# Refining a minibinder against a phage gp6-like connector protein

The target was a phage gp6-like head-tail connector protein from Bacillota.

Target sequence: MEDALILEKVKTALGVTGTYQDGTISFYIDEAKAYLKSAGIDQRVINSPASFGVIARGVADLWNYGSGSGQLSPYFKERAMQLSFEKGDGDV

Starting binder sequence: MSERNRARRRNLRELIREYEQAPDAGSPESRRILRLLKKALRAIEAGDEDLAKEYVDAIFAGR

A model of the two together, with the target as the first chain:
Amino acid sequence: MEDALILEKVKTALGVTGTYQDGTISFYIDEAKAYLKSAGIDQRVINSPASFGVIARGVADLWNYGSGSGQLSPYFKERAMQLSFEKGDGDV
Amino acid sequence: MSERNRARRRNLRELIREYEQAPDAGSPESRRILRLLKKALRAIEAGDEDLAKEYVDAIFAGR
Repeated sequence: MEDALILEKVKTALGVTGTYQDGTISFYIDEAKAYLKSAGIDQRVINSPASFGVIARGVADLWNYGSGSGQLSPYFKERAMQLSFEKGDGDV
Repeated sequence: MSERNRARRRNLRELIREYEQAPDAGSPESRRILRLLKKALRAIEAGDEDLAKEYVDAIFAGR
């Protein structure tokens, strides 16, 4: 449960400051996570730092600086595919 | 166990469809990525996760 950490990482990646858009960004984080879950990625991987970059990309795609064209890009889906082979940090 | 591979196959087929329907579908870069996606799908269907991962990683390797 690293909601505050991922929120700050995503805000940094997007260049967003302040708390005004926290609700909107958190909503998009949840949407990106839902896609990763549907793509077969382990929930522990989704909740770990291994997924932070992919989630941030998904949020960037969906938010698109408020333009209203928010849809997940092929690039995000390709990164999600790549992440699906990650077996968490505990895979021995 | 096979649930993850089922999801992978579904998502690979979705990506393949997107690349085939894109406005730039004939470009050399799109054809290279499409070819890698199809090879990854065949590797997943054959149960070869290591090979599938190699094809997916190659999408980002440039040249």

All structures and binding outcomes described here were computed predictions, not measurements.

## Round 1

The substitution F60Y, in the binder's C-terminal loop, had a strongly negative predicted effect. F60 had rested against target Y75, E78, R79 and Q82, but the variant could not be placed reliably. The added hydroxyl may have been costly to bury there. The starting design remained the template, the best design so far.

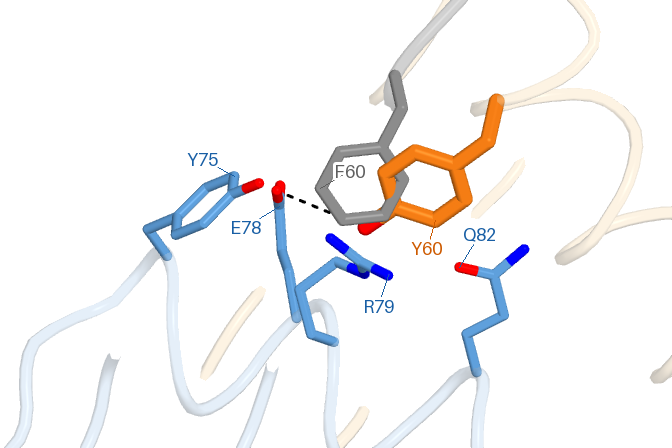
F60Y beside target Y75, E78, R79 and Q82, with the old side chain gray, the new one orange and target residues blue. These views use one predicted model apiece and draw its polar contacts as dashes; the text goes by what most predictions agree on, which may be fewer bonds.

## Round 2

For R4Y, in helix 1, the predicted effect was negative. R4 had lain against target G40 and hydrogen-bonded to its backbone, whereas tyrosine only grazed it. Flexible arginine probably reached that backbone more easily. Although binder R63 gained contact with target Y75, the template stood.

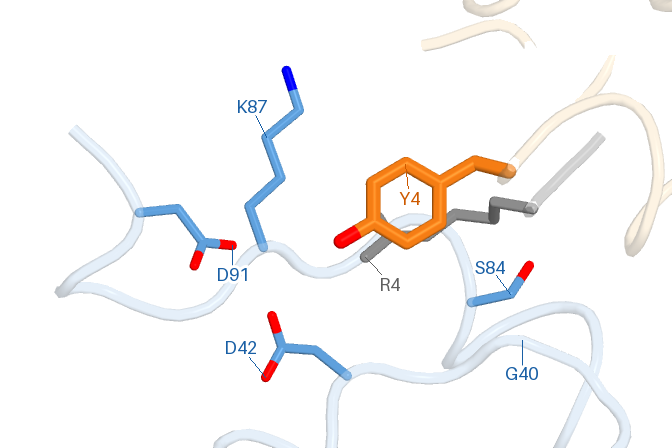
R4Y with target G40, D42, S84, K87 and D91.

## Round 3

R8I/L15Q/Y19N/K53F was strongly negative in its predicted effect and was discarded. In helix 1, R8 had hydrogen-bonded to target S84, while L15 and Y19 had covered target P74 and E78. K53, in helix 3, had touched target F85. No dependable complex emerged. Lost hydrogen bonds and nonpolar packing were plausible causes, but no single substitution could be blamed.

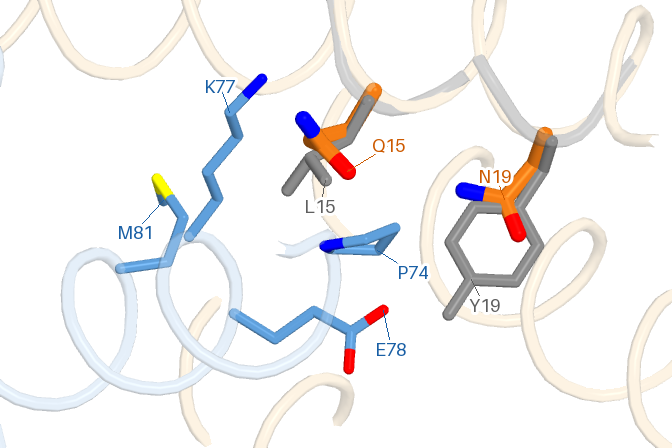
L15Q and Y19N overlaid on the template's pose, near target P74, K77, E78 and M81.

## Round 4

R8F/R10Q/I33N/A52V also had a strongly negative predicted effect, leaving the template unchanged. Binder R8 and R10 had hydrogen-bonded to the target backbone at S84 and S38, respectively. I33 had only brushed target E78, and A52 had sat against target F85. The variant's placement was uncertain, though phenylalanine could not have supplied the hydrogen bonds of an arginine side chain.

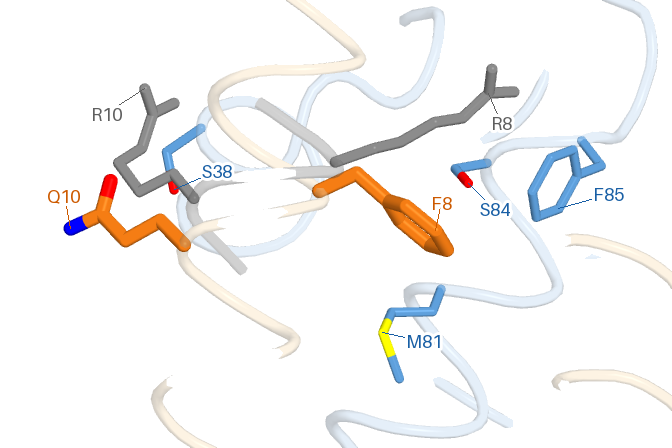
R8F and R10Q with target S38, M81, S84 and F85.

## Round 5

The predicted effect of E14R, in helix 1, was neutral. A salt bridge to target K77 gave way to packing against target Y35. Binder A7 lost contact with target A39, and binder R8 and R10 lost hydrogen bonds to target S84 and S38. The contacts did not readily explain this tolerance. E14 was retained.

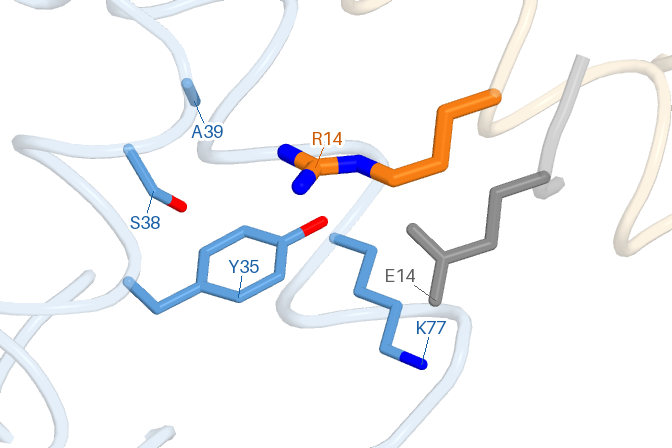
E14R with target Y35, S38, A39 and K77.

## Round 6

N11M/I44V/V56I/F60I made no appreciable predicted difference and was not adopted. In helix 1, M11 reached target Y35 and A39 as well as M81. Binder V44 and I56 drew away from target F85, I60 kept the partners of F60, and R63 met target Y75. Gains and losses in packing may have cancelled.

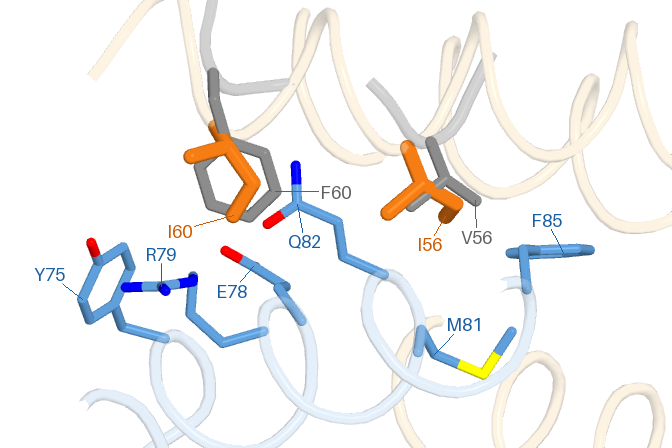
F60I and V56I with target Y75, E78, R79, M81, Q82 and F85.

## Round 7

L15I/I59L had a positive predicted effect and became the template. In helix 1, I15 kept contact with target K77 and E78 but gave up P74. In the loop, L59 lay against target E78 as isoleucine had. The altered branching may have fitted the nonpolar stems of these charged residues better, although neither substitution was tested alone.

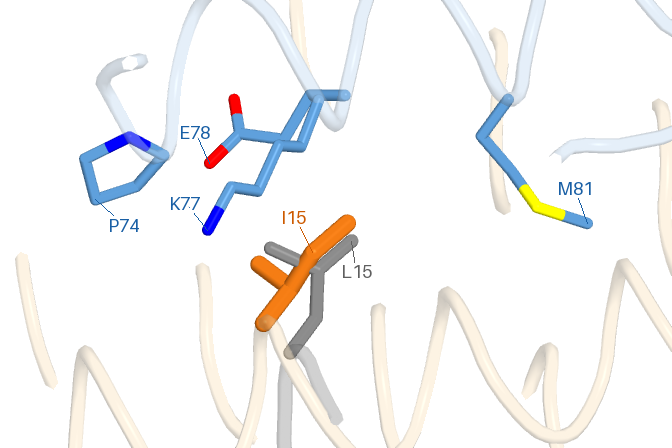
L15I with target P74, K77, E78 and M81.

## Round 8

With Y19E, in helix 1, the predicted effect was negative. Tyrosine had covered target P74 and E78 and hydrogen-bonded to the latter. Glutamate lost these contacts and put a negative charge beside that same carboxylate, probably causing repulsion. Binder N11 also shifted from target Y35 and M81 to A39. Y19 stayed.

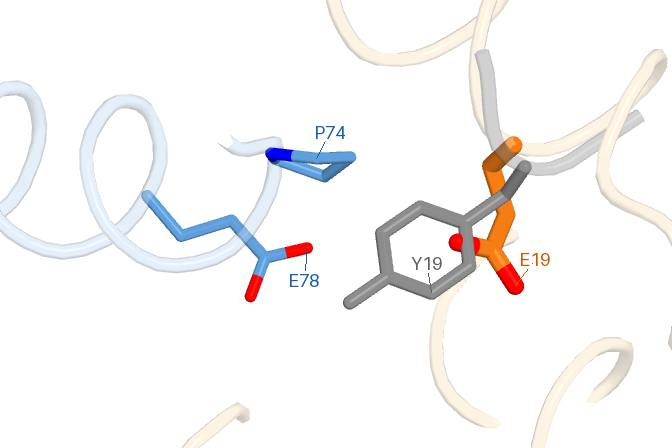
Y19E with target P74 and E78.

## Round 9

K53I/F60I gave a negative predicted effect and was dropped. Binder I53 still met target F85, but V56 no longer did. In the loop, I60 retained target E78 and R79 while losing Y75 and Q82. Thinner packing was a possible cause, though I60 had kept those contacts in round 6, suggesting that its surroundings mattered.

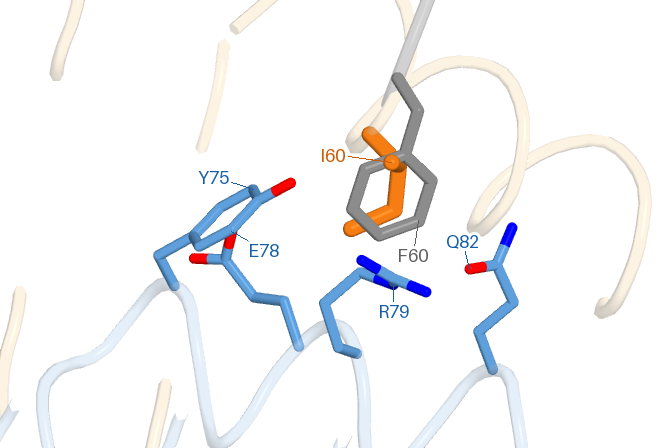
F60I with target Y75, E78, R79 and Q82.

## Round 10

The predicted effect of R4H/I15E/I33Y/E49V was negative, so the template stood. H4 lost the hydrogen bond to target G40, and E15 brought a like charge close to target E78. Y33 found no stable partner, and V49 scarcely reached target F85. Binder R8 also lost contacts. Together these changes apparently outweighed gains that included a salt bridge from binder K53 to target E86.

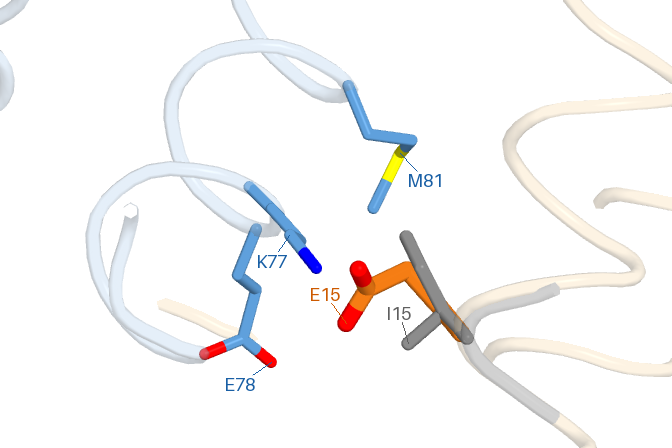
I15E near target K77, E78 and M81, with the old binder overlaid on the new pose.

## Round 11

R8E/I15V/Y19R/E49A produced a strongly negative predicted effect and was set aside. No reliable binding arrangement was found. Binder R8 had spanned target M81, S84 and F85, I15 and Y19 had met target E78, and E49 had touched target F85. A shorter, acidic residue 8 probably suited its site poorly, but the other substitutions could also have contributed.

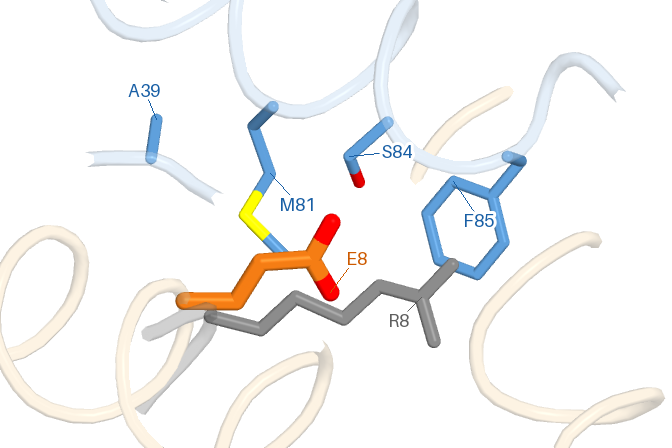
R8E overlaid on the template's pose, near target A39, M81, S84 and F85.

## Round 12

A61E, in the C-terminal loop, was neutral in its predicted effect. Neither alanine nor glutamate made a persistent target contact, so the new charge apparently had no partner in this arrangement. The template kept A61.

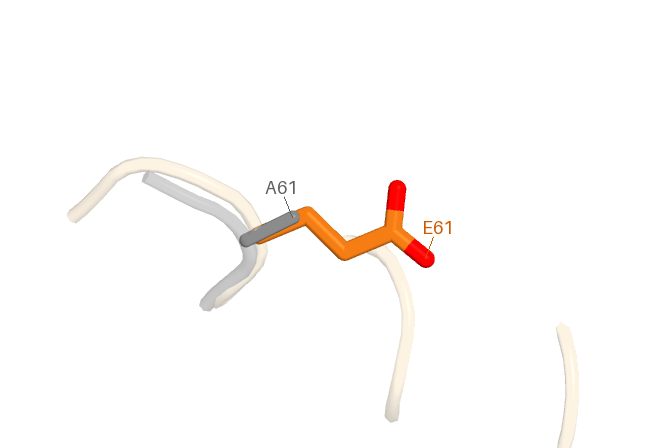
A61E, with no target residue near enough to be drawn.

## Round 13

K53L, in helix 3, left predicted binding essentially unchanged. Leucine lay against target F85 as lysine had, suggesting that this contact needed a hydrocarbon surface more than a charge. Binder E49 and V56 lost touch with the same ring, and the substitution was not kept.

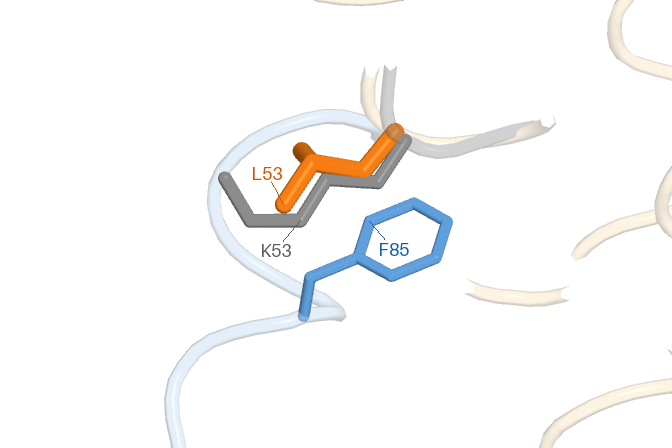
K53L with target F85.

## Round 14

For F60P the predicted effect was positive, and the variant became the template. Proline gave up the phenylalanine's packing and only skimmed target Y75 and E78. However, new backbone hydrogen bonds linked binder V56 to target Q82, binder G62 to target Y75, and binder R63 to target R57.

Proline restricts backbone rotation and may have steered the loop into these contacts. They apparently also made up for the lost hydrogen bond from binder D57 to target Q82 and the lost packing of binder E49 against target F85.

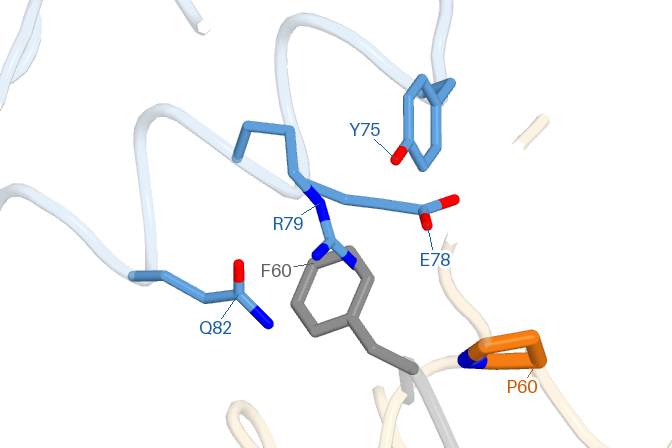
F60P with target Y75, E78, R79 and Q82.

## Round 15

D57N, in helix 3, had a neutral predicted effect. The aspartate was by now only marginally in contact with target Q82, as was the asparagine, so removing the charge probably mattered little. The template was unchanged.

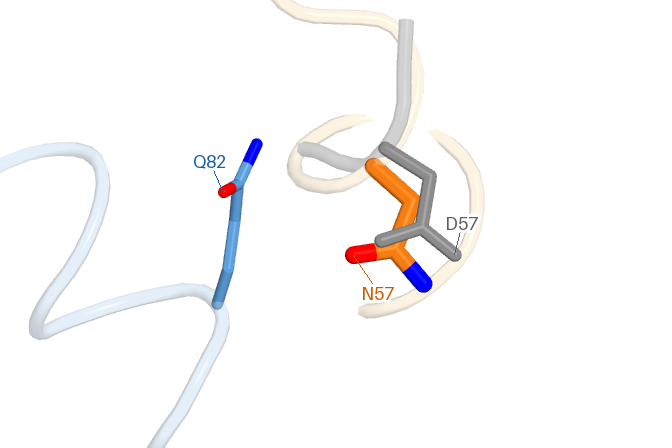
D57N with target Q82.

## Round 16

The predicted effect of N11W/I15K/P60Q/A61D was strongly negative, and it was not carried forward. Binder N11 had hydrogen-bonded to target Y35 and touched M81, while P60 and A61 had made only glancing contacts. Without a trustworthy complex, the causes remained conjectural. Tryptophan may have been too bulky, lysine may have repelled target K77, and glutamine may have loosened the loop.

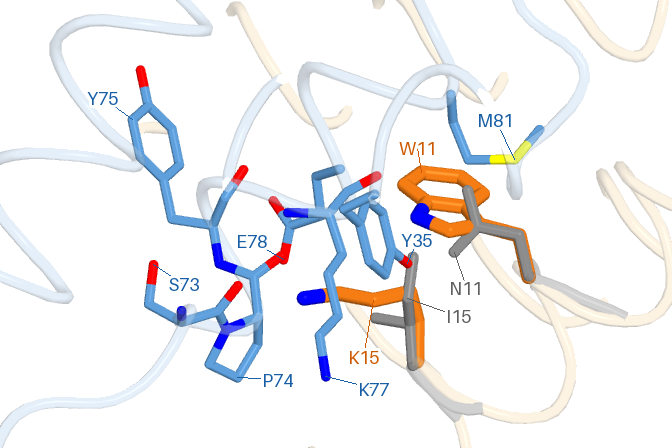
N11W and I15K overlaid on the template's pose, near target Y35, P74, K77, E78 and M81.

## Round 17

N11V/I33V/D57N/A61E yielded a positive predicted effect and became the template. V11 kept contact with target M81 and added A39, a nonpolar pair suited to valine. It gave up the hydrogen bond to target Y35, which bonded to binder E14 instead. Binder V33 and N57 remained peripheral, and E18 lost its packing against target K77.

Binder E61 formed a salt bridge with target R79. A61E had been neutral in round 12, so P60 may have helped bring the charges together. The benefit could not be assigned to any one substitution.

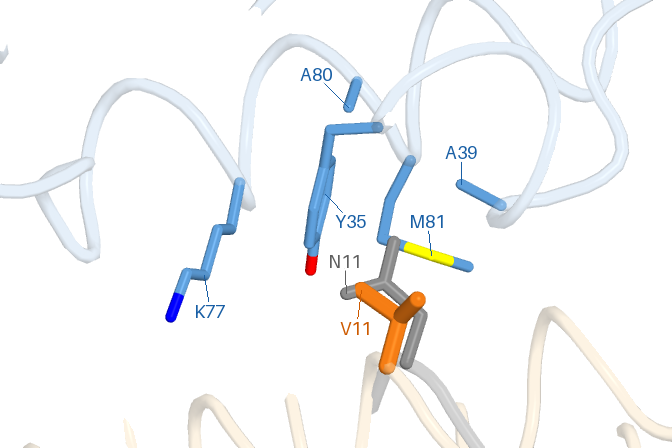
N11V with target Y35, A39, K77, A80 and M81.

## The resulting design

The best design came from round 17 and carried N11V/L15I/I33V/D57N/I59L/F60P/A61E. Relative to the start, the combined predicted effect was strongly positive, and the interface was modelled with confidence.

Final binder sequence: MSERNRARRRVLREIIREYEQAPDAGSPESRRVLRLLKKALRAIEAGDEDLAKEYVNALPEGR

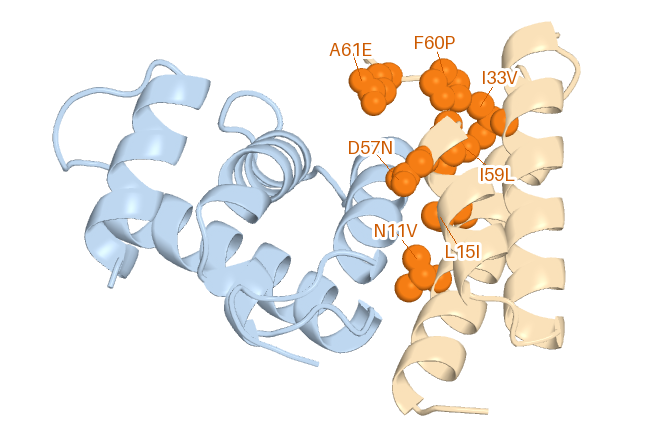
The final complex, with the target pale blue, the binder pale orange and side chains differing from the start as orange spheres.

## What the predictions favored

Along binder helix 1, the predictions favored arginine at position 4 to reach the target backbone at G40. R8 and R10 did likewise at target S84 and S38, although they were replaced only in combinations. Compact nonpolar residues suited position 11, against target A39 and M81, and position 15, against target K77 and E78. Binder Y19 supplied both a ring and a hydrogen bond to target E78. Binder E14 and E18 paired with target K77, though the charge at 14 was dispensable.

Binder L12, A52, K53 and V56 presented hydrocarbon surface to the target's M81 and F85 patch. In the loop, the favored combination was leucine at 59, proline at 60 and glutamate at 61, the last facing target R79.

The predictions disfavored tyrosine at binder positions 4 and 60, and an acidic residue beside target E78, clearly at position 19 and probably at 15. Every combination that replaced R8 or made position 15 polar also fared poorly, which argued for keeping that arginine and a nonpolar residue 15.